# A nanobody against a ferrochelatase, swap by swap

Our starting design was a 124-residue nanobody, modelled against the ferrochelatase of Ahtivirus sagseatwo, or possibly one domain of it. Every structure and binding outcome here was predicted by computer, not measured.

Target: MTYAISGYDFLPSLLDEREVSYLGAILNKEFESRTAAWDEGRGMTKMIYKPPCAEVYYHRVQYFLNSYLRTDLLETYWFCTRYYNKSFMAAHTDRNACEVSVSLNITQDQPWELQLLDRFGAKQKFETLPGDAVLYSGIDLEHWRTPYQGEQYTQLFFHYVRSTGPYNREQGDEGPADYGV

Starting nanobody, numbered sequentially rather than by an antibody scheme: QVQLVESGGGLVQPGGSLRLSCAASGFDFDVTVMGWFRQDPGKEREFVAALVTLGDSTAYADSVKGRFTISRDNAKNTLYLQMNNPKPEDTAVYYCARPGYQYSVYSVESYGYWGQGTQVTVSS

The nanobody sat mostly on target loops. In CDR1, D28 formed a salt bridge with the target's K123, and V31 lay against A91 and W144. CDR2 covered the target's F88, W144 and T146. From CDR3, R98 paired with the target's E142, G100 hydrogen-bonded to T93, and Y106 to E40.

## 1. V33I

The first swap enlarged V33 in CDR1, which only grazed the target's A90. Predicted binding was reduced. The model could not place the mutant confidently, so any crowding by the extra methyl group remained a guess.

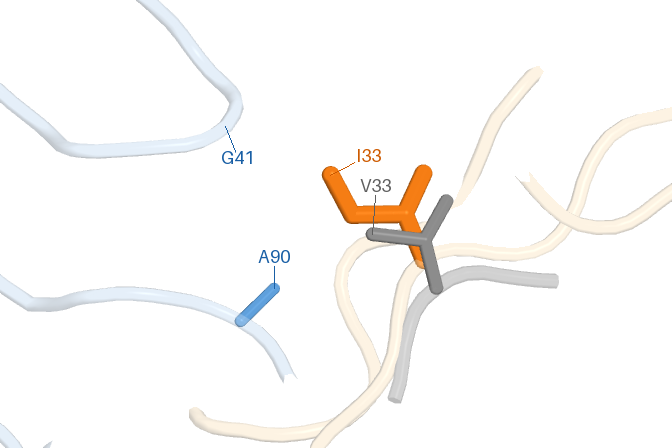
V33I near target G41 and A90, with the old side chain gray, the new one orange and target residues blue. Each close-up shows one of several predicted models, with close polar atoms joined by dashes; the description keeps to bonds found in a majority of the models.

## 2. Y101L

In CDR3, Y101 rested against the target's R95 and was swapped for leucine. This was predicted to be deleterious. No reliable pose emerged, but a flat aromatic ring may suit arginine better than a branched chain does.

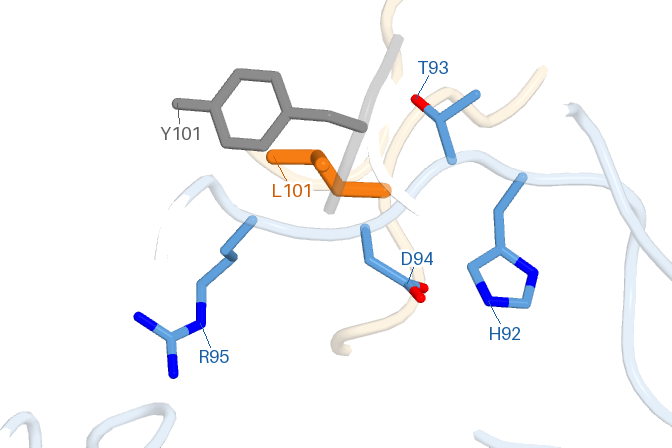
Y101L beside target H92, T93, D94 and R95.

## 3. L54N

L54 in CDR2, nestled against the target's F88, W144 and T146, became asparagine. The mutant scored below the starting design and had no dependable pose. A polar amide was probably a poor partner for this largely aromatic patch.

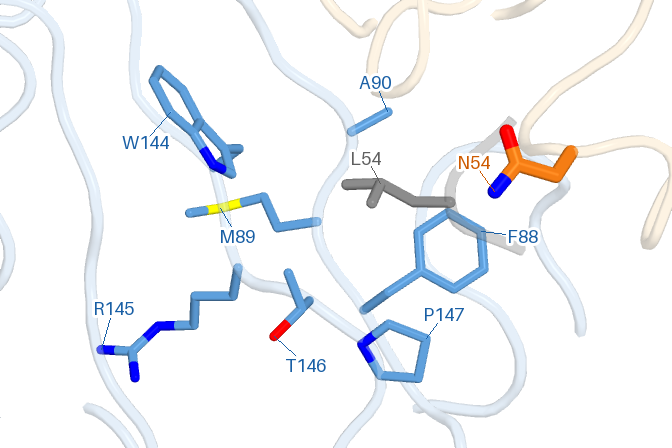
L54N, overlaid on the earlier pose, with target F88, W144 and T146.

## 4. L54Q

The same leucine, on the same patch, became the longer amide glutamine. Predicted affinity fell. The placement was again uncertain, and the two amides together suggested that polarity mattered more than reach.

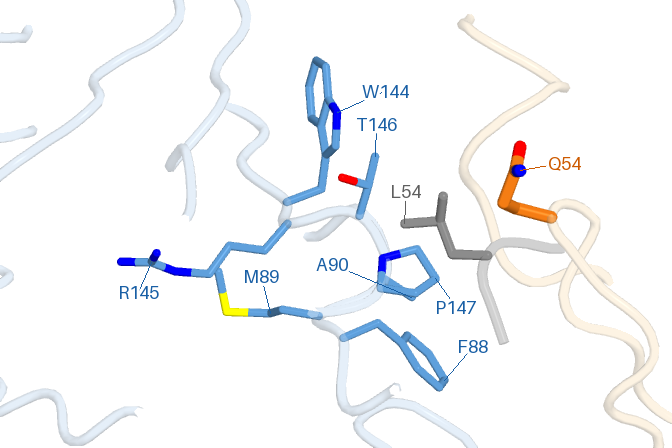
L54Q, overlaid on the earlier pose, with target F88, W144 and T146.

## 5. T32K

Back in CDR1, lysine replaced T32, which just brushed the target's A91. By the model, this mutant was less likely to bind. Without a trustworthy pose, we could only suspect that a long, charged chain fitted badly there.

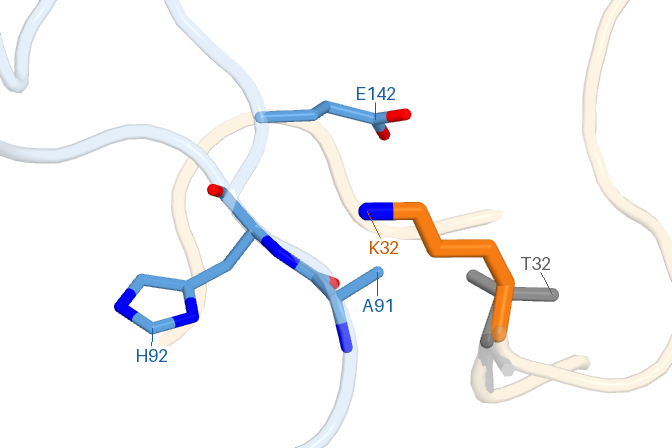
T32K, overlaid on the earlier pose, near target A91, H92 and E142.

## 6. G55A and Q102L

Two swaps came together. G55 in CDR2 had skimmed the target's F88, and Q102 in CDR3 had lightly touched T93, R95 and P176. Predicted binding improved, making this the best design so far. A55 now leaned on the target's F88, and L102 on H92. Added nonpolar contact with these rings plausibly helped, though this mutant could not separate the two swaps.

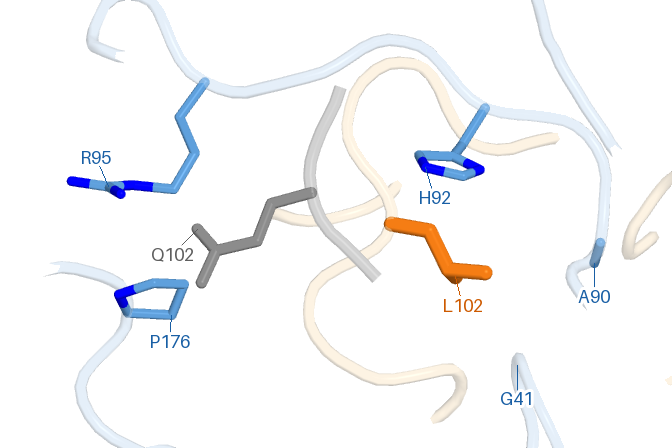
Q102L among target G41, A90, H92, R95 and P176.

## 7. Y106R

Y106 in CDR3, which lay against the target's E40 and hydrogen-bonded to it, became arginine. Predicted affinity rose sharply, and the swap was kept. R106 still lay against E40 but now formed a salt bridge. Answering the carboxylate with a positive charge was the likely advantage.

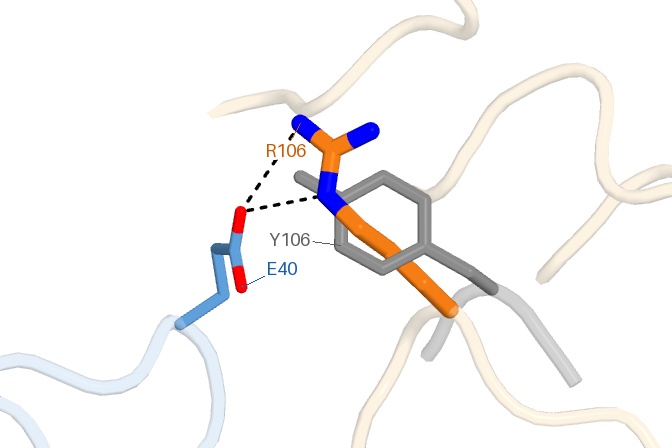
Y106R next to target E40.

## 8. V31Y

V31 in CDR1 shared a backbone hydrogen bond with the target's A91 and touched both A91 and W144. Here it became tyrosine. The mutant scored far below the best design so far. Y31 retained the hydrogen bond and the W144 contact but no longer packed against A91. That modest change hardly explained the drop, though the ring may have been too bulky.

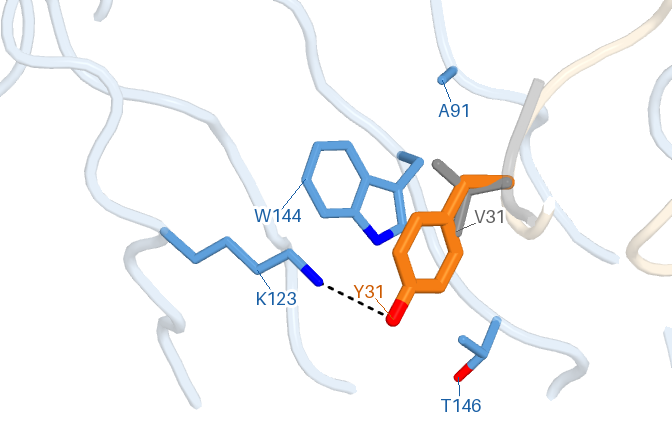
V31Y with target A91, K123, W144 and T146.

## 9. T32L and S104A

This mutant altered two glancing contacts: T32 in CDR1, near the target's A91 and E142, and S104 in CDR3, near D39. The pair was predicted to be strongly deleterious, and no confident pose was found. Each swap removed a hydroxyl, and neither could be blamed alone, although T32K had also hinted that position 32 disfavored longer chains.

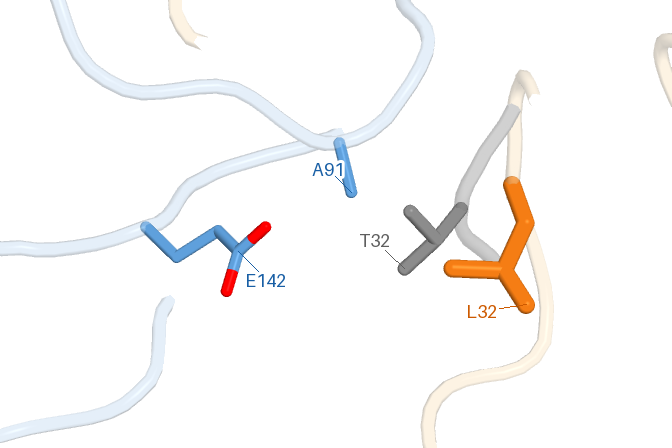
T32L near target A91 and E142.

## 10. G100R

Arginine replaced G100 in CDR3, whose backbone hydrogen-bonded to the target's T93. Predicted binding improved, and this became the best design so far. R100 preserved the backbone bonding and added a hydrogen bond to T93, while the nanobody's L102 gained contact with the target's R42 and M89. Replacing a flexible glycine may have settled the loop.

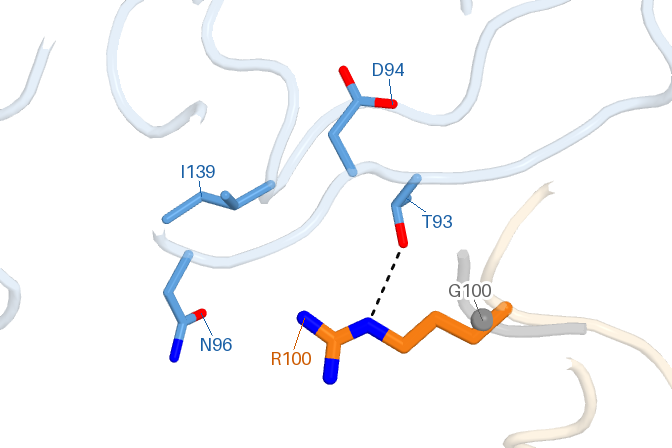
G100R with target T93, D94, N96 and I139.

## 11. L54I

By now, L54 in CDR2 rested on the target's F88 and T146. It was swapped for its isomer, isoleucine. The mutant scored above the best design so far and took its place. I54 reached A90 and W144 as well, suggesting that its branching fitted the hydrophobic patch better. The gain came despite lost packing elsewhere, between the nanobody's V31, Y101 and L102 and the target's A91, R95 and G41, respectively.

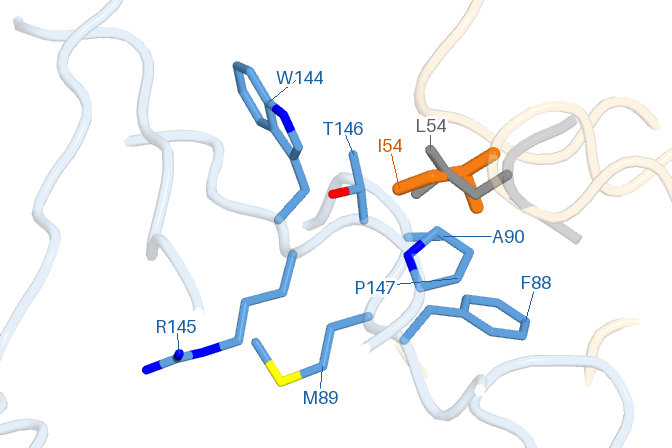
I54 in place of leucine, beside target F88, A90, W144 and T146.

## 12. L102Q

L102 in CDR3 lay against the target's R42, M89 and H92, with a backbone hydrogen bond to R42. It was returned to glutamine. Predicted binding was essentially unchanged, and leucine stayed. Q102 kept everything but the packing on R42, while the nanobody's Y101 regained the target's R95. Leucine thus seemed dispensable here, hinting that A55 had mattered in mutant 6, although the background had since changed.

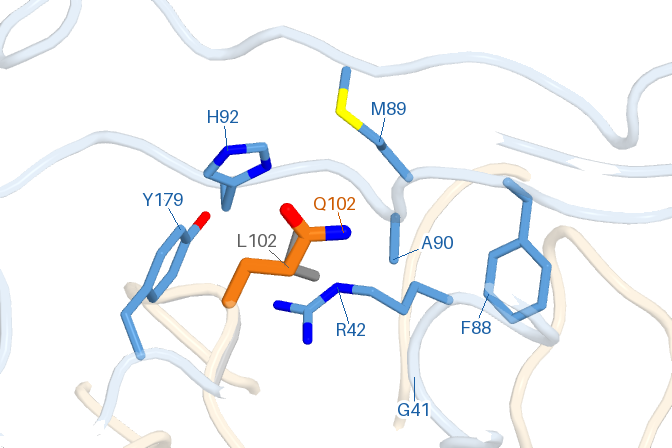
L102Q among target R42, M89 and H92.

## 13. V31I

Isoleucine replaced V31 in CDR1, which touched the target's W144 and bonded to the A91 backbone. The swap was predicted to be neutral and was not carried forward. I31 held both contacts and also packed against A91. The site apparently accommodated an extra methyl group far more easily than a tyrosine ring.

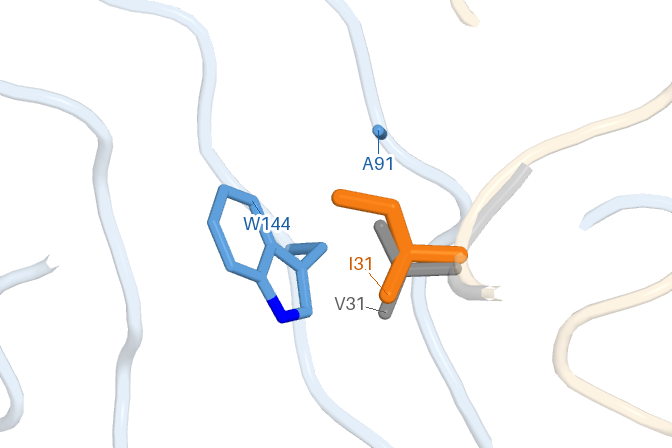
V31I beside target A91 and W144.

## 14. V31A and I54V

Two side chains were trimmed together: V31, on the target's A91 backbone and W144, and I54, spanning F88, A90, W144 and T146. Predicted affinity fell, so both swaps were dropped. A31 maintained valine's contacts, whereas V54 no longer reached W144. Thinner coverage of that tryptophan was a plausible cause, but neither swap was tested alone.

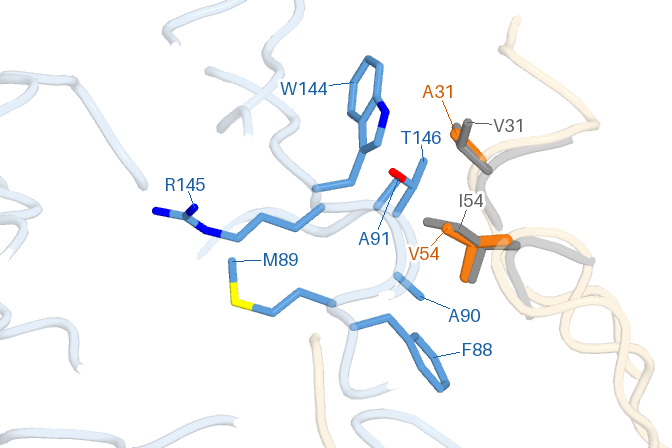
I54V and V31A with target F88, A90, A91, W144 and T146.

## 15. R100K

R100 in CDR3, hydrogen-bonded to the target's T93 through backbone and side chain, became lysine. The mutant scored level with the best design so far, and arginine remained. K100 bonded to T93 only through its backbone, so arginine's side-chain bond appeared to be optional.

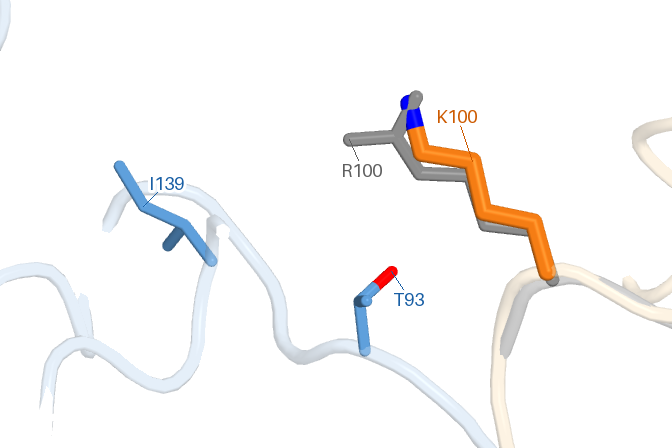
R100K near target T93 and I139.

## 16. R100G

The same arginine, bonded to the target's T93, was returned to glycine. By the model, binding became less likely. G100 bonded to T93 just as lysine had, so those bonds could not explain the difference. However, the nanobody's L102 lost its hold on the target's R42 and M89, supporting the idea that a long, basic residue at 100 steadied the loop.

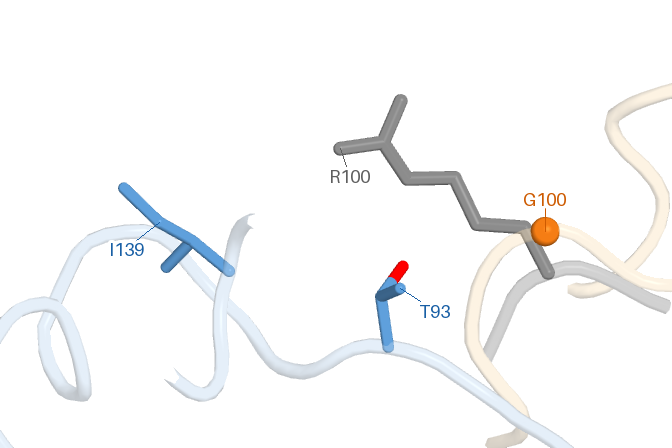
R100G near target T93 and I139.

The best design overall was mutant 11, carrying L54I, G55A, G100R, Q102L and Y106R. Its predicted binding was far better than the starting design's, and its interface was modelled with confidence.

Final nanobody: QVQLVESGGGLVQPGGSLRLSCAASGFDFDVTVMGWFRQDPGKEREFVAALVTIADSTAYADSVKGRFTISRDNAKNTLYLQMNNPKPEDTAVYYCARPRYLYSVRSVESYGYWGQGTQVTVSS

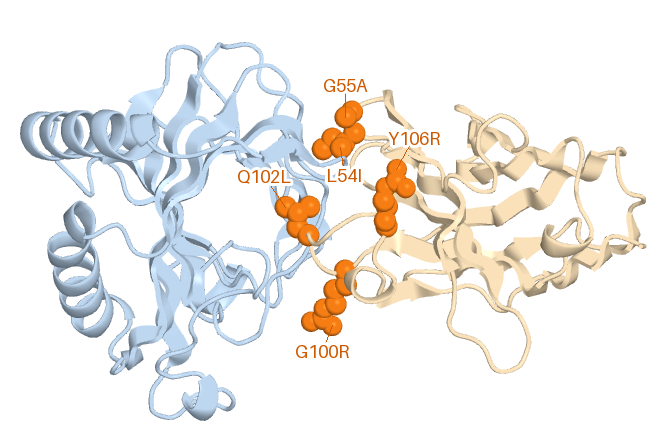
The final complex, with the target pale blue, the nanobody pale orange and side chains that differ from the start as orange spheres.

So what did this target want? The predictions favored hydrophobic cover for its F88, A90, W144 and T146, best supplied by the nanobody's I54, with A55 alongside. They favored arginine at 106, opposite the target's E40, and arginine or lysine at 100, with the backbone bonded to T93. At 31, valine or isoleucine suited the target's A91 and W144, while 102 accepted leucine or glutamine. Salt bridges from the nanobody's D28 and R98 to the target's K123 and E142 were also present in the final model, though never varied.

The predictions argued against amides at nanobody position 54, tyrosine at 31, leucine at 101, glycine at 100, larger side chains at 32 or 33, and shrinking 31 and 54 together.